Scientist: The target is a DUF5615 family PIN-like protein from a Dehalococcoidia bacterium.

Target sequence: MTAVRFMLDEHIHKGVAAGLRREGIESATVHELGRRTASDASHLEFGRQAGWVLVTFDGRLVGLATAMPEHAGVVLGRDQVHSVGQLVRSLAAIAAAQTMESFRSRVLYL

Starting antibody Fv, numbered sequentially along each chain: VH: EVQLVQSGAEVKKPGASVKVSCKASGYTFIIYNMYWVRQAPGQGLEWIGEIYPVTDITNFNEKFKSRATLTVDTSTSTAYLELSSLRSEDTAVYYCARQPDPFYWGQGTLVTVSS VL: DIQMTQSPSSLSASVGDRVTITCKASQNIYVLLAWFQQKPGKAPKGLIYSASKLESGVPSRFSGSGSGTDFTLTISSLQPEDFATYYCQQFSDVPFTFGQGTKVEIK

The two are predicted to dock like this:
């Protein structure tokens, strides 16, 4: 069983990645993974291949993910609803309750 | 098996408050938003608000924001809706529902507000 | 608030008919749309989520399509147990509004 790890899109405050790391949860921004110019669809495919759950505020990504036969999982948050600390707590709770295997091809809405 | 089991029917007078419970089982309670929805007799469905159990973040339909309180007790996996300053137009069946993927609904709680 | 408009408000149909119900959002909701079935005196039951994904245990005669603002629920061959009221709901932006419902009745 593989621990959940999160790839954060460019709209997620970098403090979320730092907060998750303090909780012992592997996370990275798309910028840190060298993907700052990559398309949304390529983020989902990279996550599928490399084992990253994508965290985003962009509802378009849910449509793209739904069209894929398989993906590593998506967490859809809402901009302006969650503080950095609240988003860290929510993602940490997901990581405690799930594995990469149990979260495969799922979309969770915050 | 996921279940959402709600408290029993309530009869209230105008101006009173009501608190409806929704006990969840069969899933990880804290990672899913819980919705509250109501349906007046012969009418459609109306979204009241939501609560995320991990953080207690709530969002409300503005119509209810001043009168509705949503809480959870994570130790019992139970969500609560409290609606204050009741009026006759608050007569409805109140449902809890777990946010998709997929949706689950409680059986409903009839709240009757009459003089 | 995002307004959800269902069409038609009611329809009469026979067993075996193909039934189509539409739901239109007042703004882009991507695929963040669900369909529910409700029978008199019962809680709503989930049919479709994310516009097109069939919930577990729901018969394959039900299907959903659409994205953006225009969505469709289709029942390919209506069965006696399908006479009910159907609602769409968007979950893109709070408040998560419902359509007004479509009552499917026996002809």
């Amino acid at each position: 069983m593989t621990a959940v790890r999160f790839m954060l899109d460019e709209h997620i405050h970098k403090g979320v990645a730092a907060g998750l790391r303090r909780e012992g949860i592997e996370s990275a921004t798309v910028h840190e993974l060298g993907r700052r110019t990559a398309s949304d669809a390529s983020h989902l495919e990279f996550g599928r291949q490399a084992g990253w759950v994508l965290v985003t505020f962009d509802g378009r990504l849910v449509g793209l993910a739904t069209a894929m036969p398989e993906h590593a999982g998506v967490v859809l948050g809402r901009d302006q609803v969650h503080s950095v600390g609240q988003l860290v707590r929510s993602l940490a709770a997901i990581a405690a309750a799930q594995t990469m295997e149990s979260f495969r091809s799922r979309v969770l809405y915050l | 098996e996921v279940q959402l089991v709600q408290s029993g029917a309530e009869v209230k007078k105008p101006g009173a408050s009501v608190k409806v419970s929704c006990k969840a089982s069969g899933y990880t309670f804290i990672i899913y938003n819980m919705y509250w929805v109501r349906q007046a007799p012969g009418q459609g469905l109306e979204w009241i608000g939501e609560i995320y159990p991990v953080t207690d973040i709530t969002n409300f339909n503005e119509k209810f924001k001043s009168r509705a309180t949503l809480t959870v007790d994570t130790s019992t996996s139970t969500a609560y809706l409290e609606l204050s300053s009741l009026r006759s137009e608050d007569t409805a069946v109140y449902y809890c529902a777990r946010q998709p993927d997929p949706f689950y609904w409680g059986q409903g709680t009839l709240v009757t507000v009459s003089s | 608030d995002i307004q959800m408009t269902q069409s038609p408000s009611s329809l009469s149909a026979s067993v075996g008919d193909r039934v189509t119900i539409t739901c239109k959002a007042s703004q882009n909701i991507y695929v963040l749309l669900a369909w529910f079935q409700q029978k008199p005196g019962k809680a709503p039951k989930g049919l479709i989520y994310s516009a097109s994904k069939l919930e577990s245990g729901v018969p394959s005669r039900f299907s959903g399509s659409g994205s953006g603002t225009d969505f469709t629920l289709t029942i390919s061959s209506l069965q006696p147990e399908d006479f009910a009221t159907y609602y769409c709901q968007q979950f893109s932006d709070v408040p998560f509004t419902f359509g007004q419902g479509t009552k499917v009745e026996i002809k």

Colleague: Every structure and outcome here is a computed prediction, with no lab measurement behind it.

Scientist: The first trial combines VH T28L, I57V and D101P. The old residues touch target A97, Q86 and the V107 backbone, respectively. Should it bind worse than the starting design?

Colleague: Yes, it is predicted to be far worse, with no reliable binding pose. Proline cannot make the aspartate's hydrogen bond and may distort CDR-H3, though any of the changes could contribute.

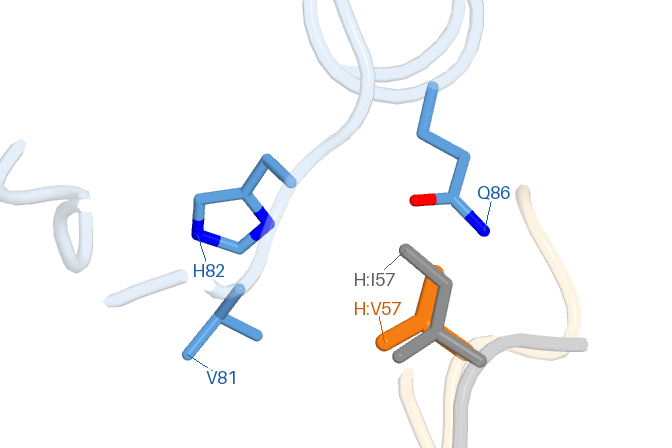
VH I57V beside target V81, H82 and Q86, with the old side chain gray, the new one orange and target residues blue. In every panel, a dashed line is a polar contact in that particular model; the description keeps to bonds found in a majority of the models.

Scientist: Next are VL V31I and S92G. The valine rests against target V62 and G63, while the serine has no steady partner. Would these be affinity-maturing changes?

Colleague: No, predicted affinity erodes sharply, and the pose is uncertain. Isoleucine may crowd the target helix, or glycine may loosen CDR-L3.

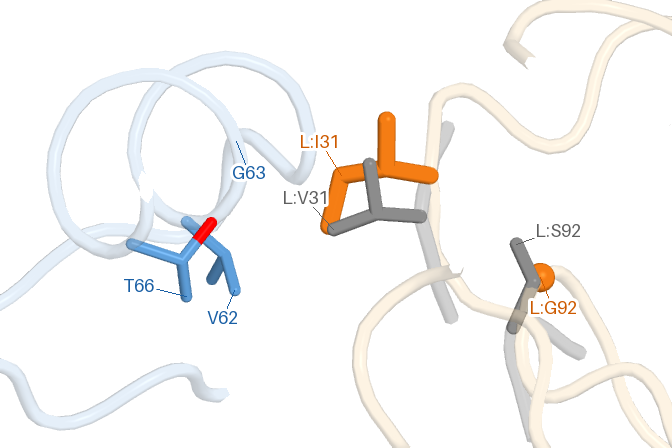
VL V31I and S92G with target V62, G63 and T66.

Scientist: VH Y32 hydrogen-bonds to target R106 and lies against L108. Is VH Y32I, with VL V31L beside target V62 and G63, a help or a hindrance?

Colleague: A large predicted hindrance, leaving no dependable pose. Isoleucine lacks the tyrosine's ring and hydroxyl, and VL position 31 may have little spare room.

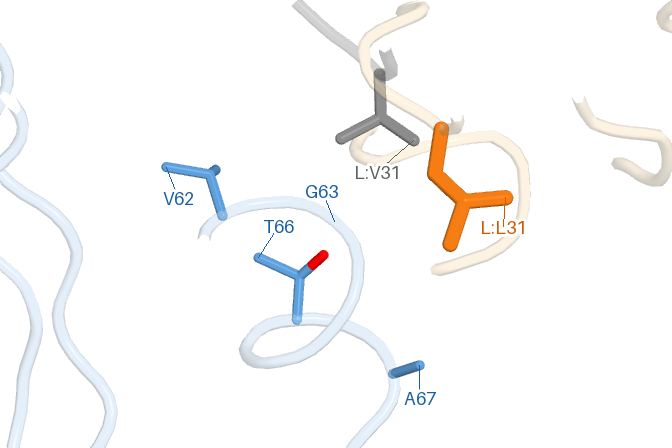
VL V31L near target V62, G63, T66 and A67.

Scientist: VH V54 contacts target R89 and A93, and VH N59 grazes target R78 and V81. Summarise the binding consequence of V54G with N59R.

Colleague: Greatly reduced binding is predicted. Glycine keeps the hydrogen bond to the target R89 backbone but loses the packing. The arginine's new contact with target V81 seemingly cannot compensate.

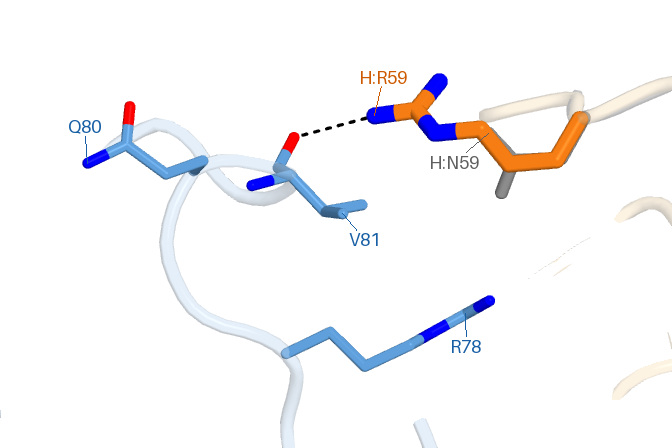
VH N59R near target R78, Q80 and V81.

Scientist: VH I30 brushes target A93, VH T55 meets target Q86 and R89, and VH Q99 sits against target Y109. Should I30Y, T55S and Q99Y weaken binding?

Colleague: Yes, greatly, in the prediction. VH Y30 settles against target A93 and VH N33 gains target L110. However, VH S55 loses target R89, VH Y99 leaves target Y109, and VH V54 loses its hydrogen bond. Those losses probably outweigh the gains.

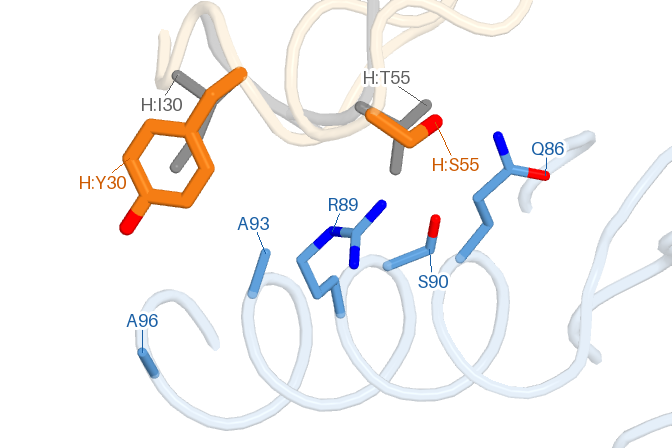
VH T55S and I30Y near target Q86, R89, S90 and A93.

Scientist: Would VH Y32D, Y52F and N59R mature affinity? VH Y32 holds target R106 and L108, VH Y52 touches target S90 and L110, and VH N59 skims target R78 and V81.

Colleague: No, computed affinity falls steeply, without a trustworthy pose. Aspartate might seem to suit target R106, but it gives up the ring covering L108. The blame could be shared.

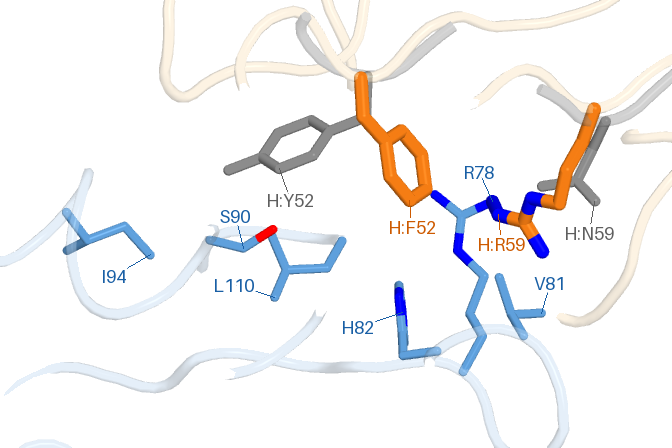
VH Y52F and N59R near target R78, V81, S90 and L110.

Scientist: What is your verdict on VH N59M and D101K? The asparagine hardly meets the target, and the aspartate bonds to its V107 backbone.

Colleague: A major predicted hindrance, with no clear pose. Lysine cannot accept a hydrogen bond, and its charge may be unwelcome near target R106.

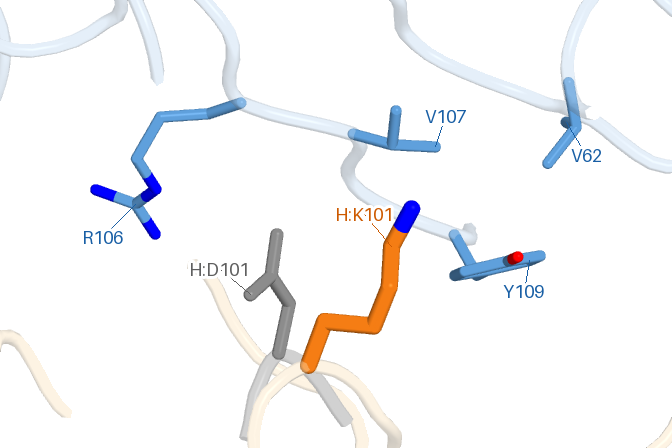
VH D101K near target R106, V107 and Y109.

Scientist: VH I31 nestles among target A93, I94, A97 and L108. Summarise the effect of VH I31F, together with Y52I by target S90 and L110 and Q99R by target Y109.

Colleague: Much weaker predicted binding, and no settled pose. Phenylalanine may overfill that hydrophobic patch, but the trial does not isolate it.

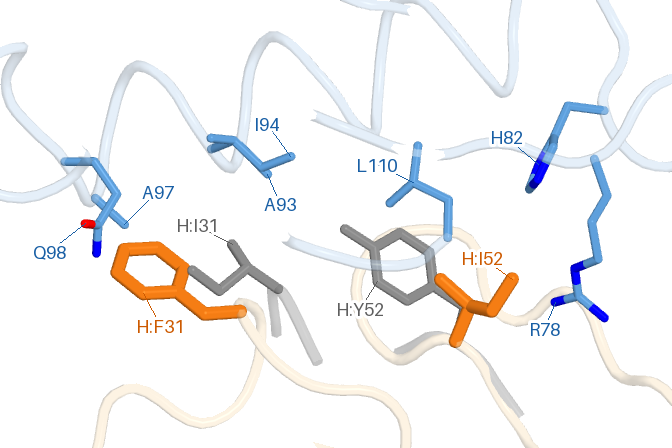
VH I31F and Y52I, laid onto the earlier design's pose, near target R78, A93, I94 and L110.

Scientist: VH N33 lightly touches target R78, Y109 and L110, and VH I57 leans on target Q86. Should N33R with I57L bind worse?

Colleague: No, it should bind better by prediction, and it becomes the current lead. VH R33 packs against target Y109 and L110, despite the like charge of R78 nearby, and VH L57 moves to target V81. VH Y52 leaves target S90, gains H82, and hydrogen-bonds to R78 and the L110 backbone. That resettling may explain the gain, although VH V54 loses some packing.

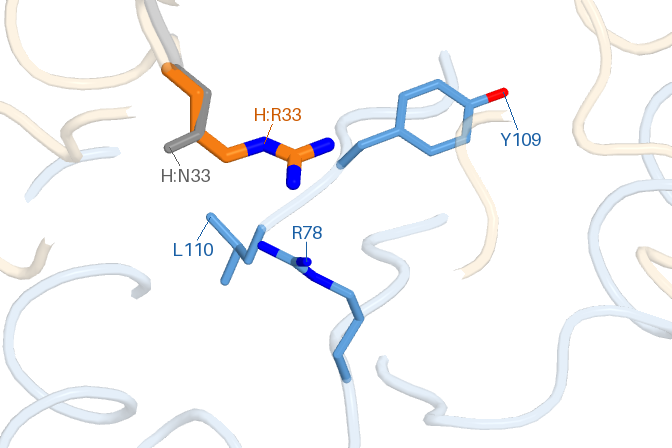
VH N33R with target R78, Y109 and L110.

Scientist: From there, would VH Y52I, V54N and L57M mature affinity? The tyrosine has those new bonds, the valine now touches target S90, and the leucine touches target V81.

Colleague: No, modelled affinity drops far below the current lead's. VH I52 only grazes the target, VH N54 bonds to the target R89 backbone, and VH M57 keeps target V81. Looser packing across CDR-H2 is a plausible cause.

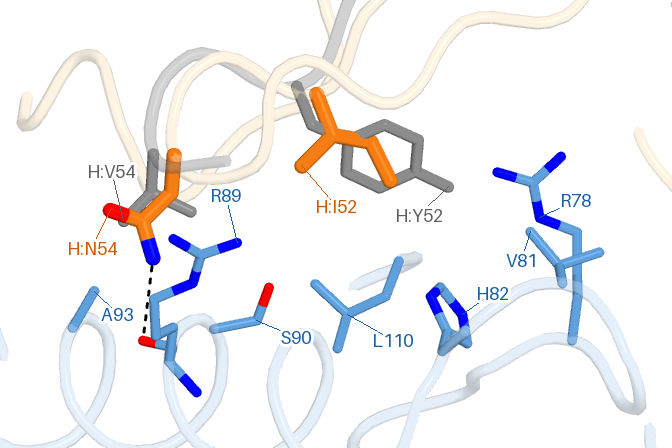
VH Y52I and V54N near target R78, R89, S90 and L110.

Scientist: Now VH Y52I comes with VH T28V and VL F91Y. The old residues meet target R78, H82 and L110, target A97, and target Y109, respectively. Help or hindrance?

Colleague: A predicted help, and all three carry forward. VH I52 retains only target L110, while VH V28 and VL Y91 keep their predecessors' partners. Valine may suit the nonpolar target A97, but the contacts do not really explain the gain. Y52I evidently can be tolerated in the right company.

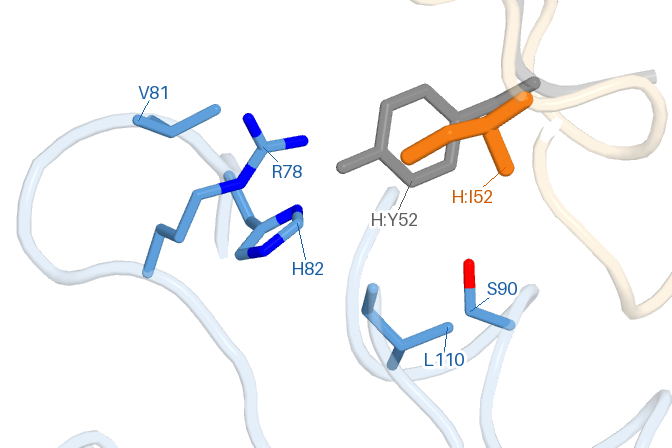
VH Y52I near target R78, H82, S90 and L110.

Scientist: Summarise the consequence of VH R33A and I52Y. The arginine lies against target Y109 and L110, close to R78, and the isoleucine touches target L110.

Colleague: Enhanced predicted binding, making this the current lead. VH A33 has no steady contact, but VH Y52 regains target H82 and its bond to R78. VH L57 adds target H82, VH V54 trades target S90 for R89, and VH D101 bonds to target Y109. Relieving charge repulsion while restoring the tyrosine probably suits target R78.

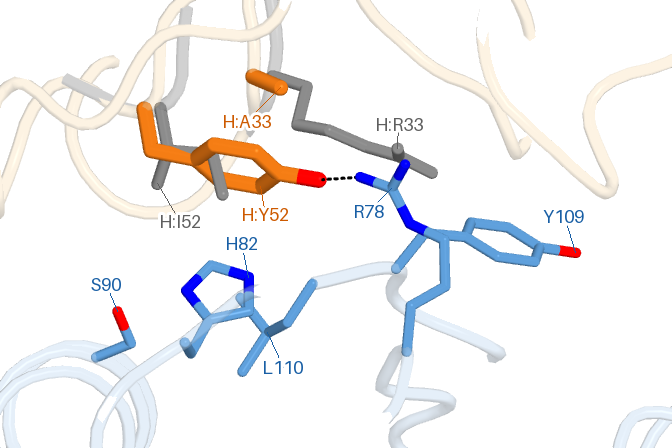
VH I52Y and R33A near target R78, H82, Y109 and L110.

Scientist: Should VH Y52K, L57Y and N59I bind worse than that? VH Y52 engages target R78, H82 and L110, VH L57 covers target V81 and H82, and VH N59 is peripheral.

Colleague: Yes, far worse in the prediction. VH K52 keeps target L110 and bonds to the Y109 backbone, but loses R78. VH Y57 keeps only target V81, and VH I59 stays peripheral. Losing both contacts with target H82 and adding positive charge near R78 may be costly.

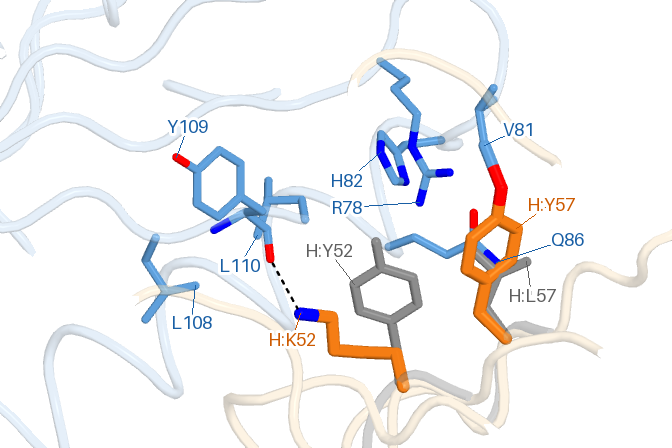
VH Y52K and L57Y near target R78, V81, H82 and Y109.

Scientist: VL Y30 lies over target G59 and R60. Would VL Y30E mature affinity, alongside VH Y52S at the target's R78, H82 and L110?

Colleague: No, predicted affinity erodes. VL E30 keeps the packing but approaches target D58, another negative charge. VH S52 has no steady contact, and VH L57 loses its packing too. Repulsion and lost coverage could both matter.

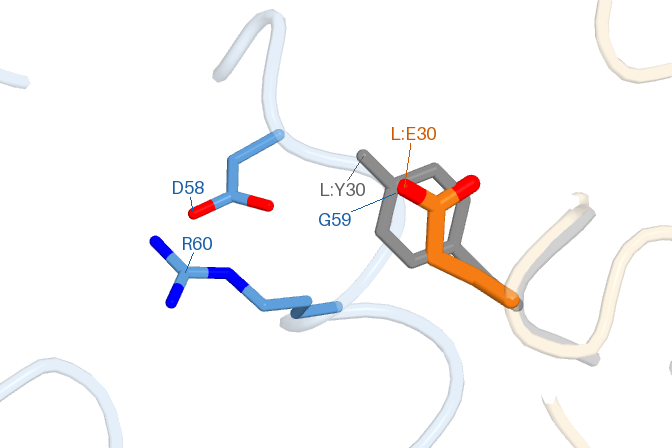
VL Y30E with target D58, G59 and R60.

Scientist: Your verdict on VL Y30R and S92R? The tyrosine covers target G59 and R60, and the serine just reaches target R78.

Colleague: A large predicted hindrance, with no reliable pose. Each new arginine would sit near a target arginine, so repulsion is plausible.

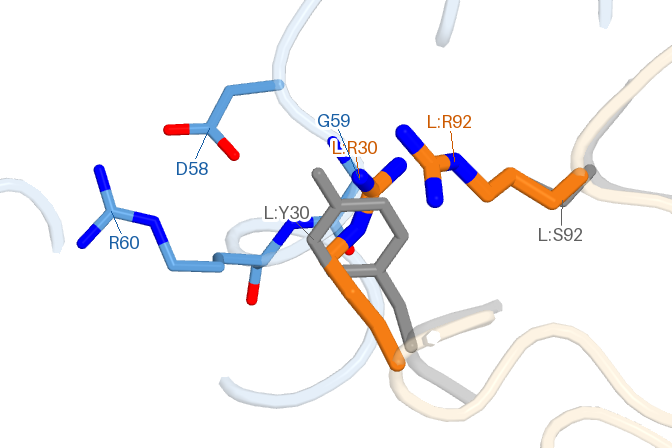
VL Y30R and S92R, laid onto the earlier design's pose, near target D58, G59 and R60.

Scientist: VH L57 touches target V81 and H82, VH D101 bonds to target Y109, and VL K53 rests on target T66. Summarise the effect of VH L57F, VH D101I and VL K53S.

Colleague: Sharply reduced predicted binding, and the pose is unresolved. Every trial replacing VH D101 has gone this way, suggesting its hydrogen bonding matters, though it has never changed alone.

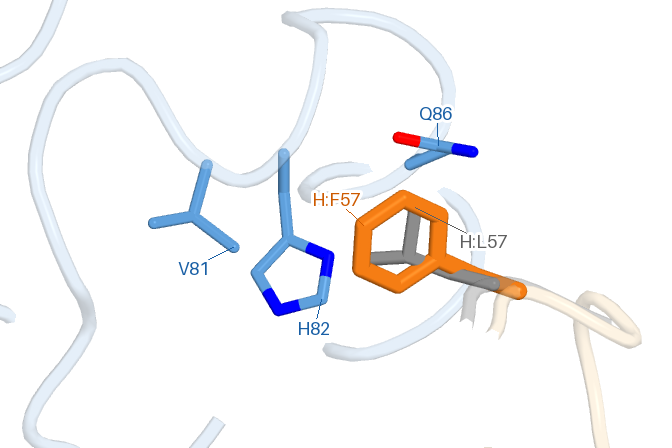
VH L57F near target V81, H82 and Q86.

Scientist: Should VH V28A, VH Y32G and VL Y30L bind worse? The old residues contact target A97, target R106 and L108, and target G59 and R60, respectively.

Colleague: Yes, much worse, as modelled. VL L30 keeps its contacts, but VH A28 hardly reaches target A97, VH G32 loses both partners, and VH D101 lets go of target Y109. Stripping CDR-H1 of side chains likely undermines the fit.

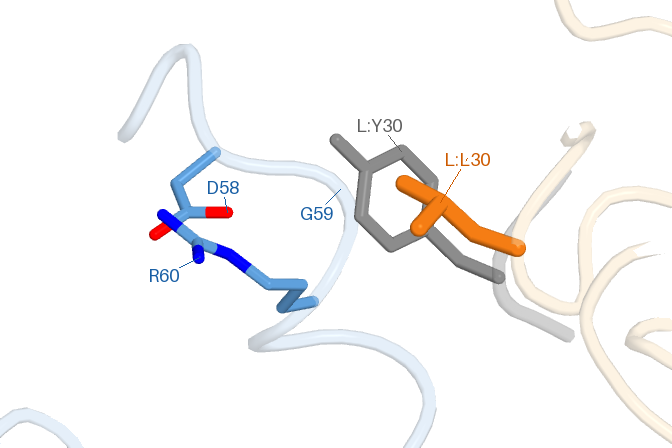
VL Y30L with target D58, G59 and R60.

Scientist: Would VH L57W and VL Y91D mature affinity? The leucine meets target V81 and H82, and the tyrosine meets target Y109.

Colleague: No, predicted affinity falls steeply, with no convincing pose. Tryptophan may be too bulky, and aspartate replaces aromatic packing with a charge.

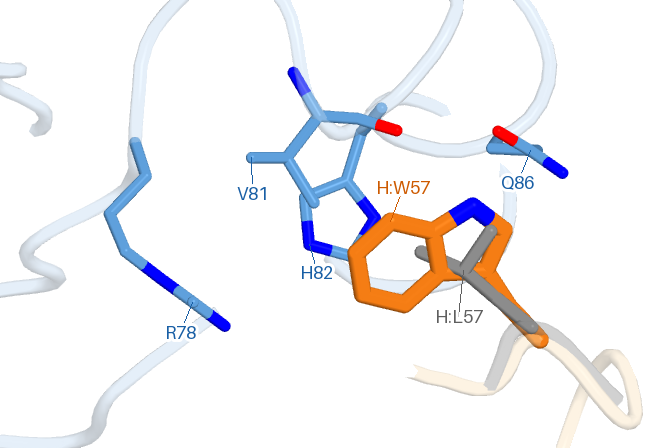
VH L57W, laid onto the earlier design's pose, near target R78, V81, H82 and Q86.

Scientist: Which design is best overall?

Colleague: The one carrying VH T28V, N33A and I57L with VL F91Y. It is predicted to bind far better than the start, with a confidently modelled interface.

Its sequence: VH: EVQLVQSGAEVKKPGASVKVSCKASGYVFIIYAMYWVRQAPGQGLEWIGEIYPVTDLTNFNEKFKSRATLTVDTSTSTAYLELSSLRSEDTAVYYCARQPDPFYWGQGTLVTVSS VL: DIQMTQSPSSLSASVGDRVTITCKASQNIYVLLAWFQQKPGKAPKGLIYSASKLESGVPSRFSGSGSGTDFTLTISSLQPEDFATYYCQQYSDVPFTFGQGTKVEIK

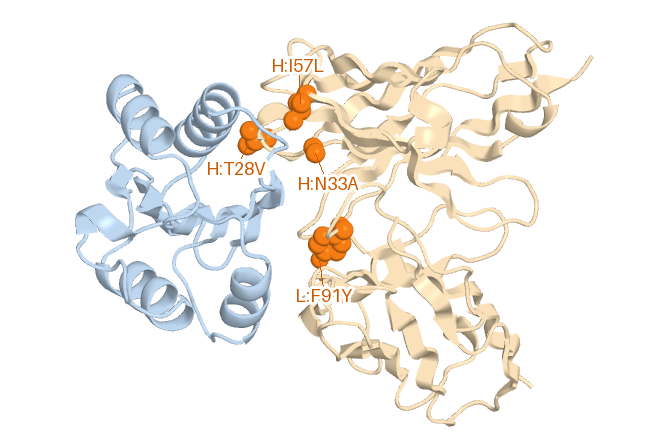
The final complex, with the target pale blue, the binder pale orange and side chains that differ from the start as orange spheres.

Scientist: So what does this target want from a binder?

Colleague: The predictions favor surrounding target Y109 with VH Q99, P100 and D101 and VL L32 and Y91, with the glutamine and aspartate supplying hydrogen bonds. They favor tyrosine at VH 32 for target R106 and L108. Target R78 is best met by a salt bridge from VH E50 and a hydrogen bond from VH Y52, with a small, neutral side chain at VH 33.

Modest aliphatic side chains suit the rest: VH V28, I31 and V54 along the target helix bearing A93 and A97, VH L57 at target V81 and H82, and VL V31 at target V62 and G63.

The predictions argue against replacing VH Y32 or D101, putting rings at VH 57, placing a charge at VL 30, or crowding target R78 with positive charge. Since every trial combines changes, these preferences for individual positions remain inferences.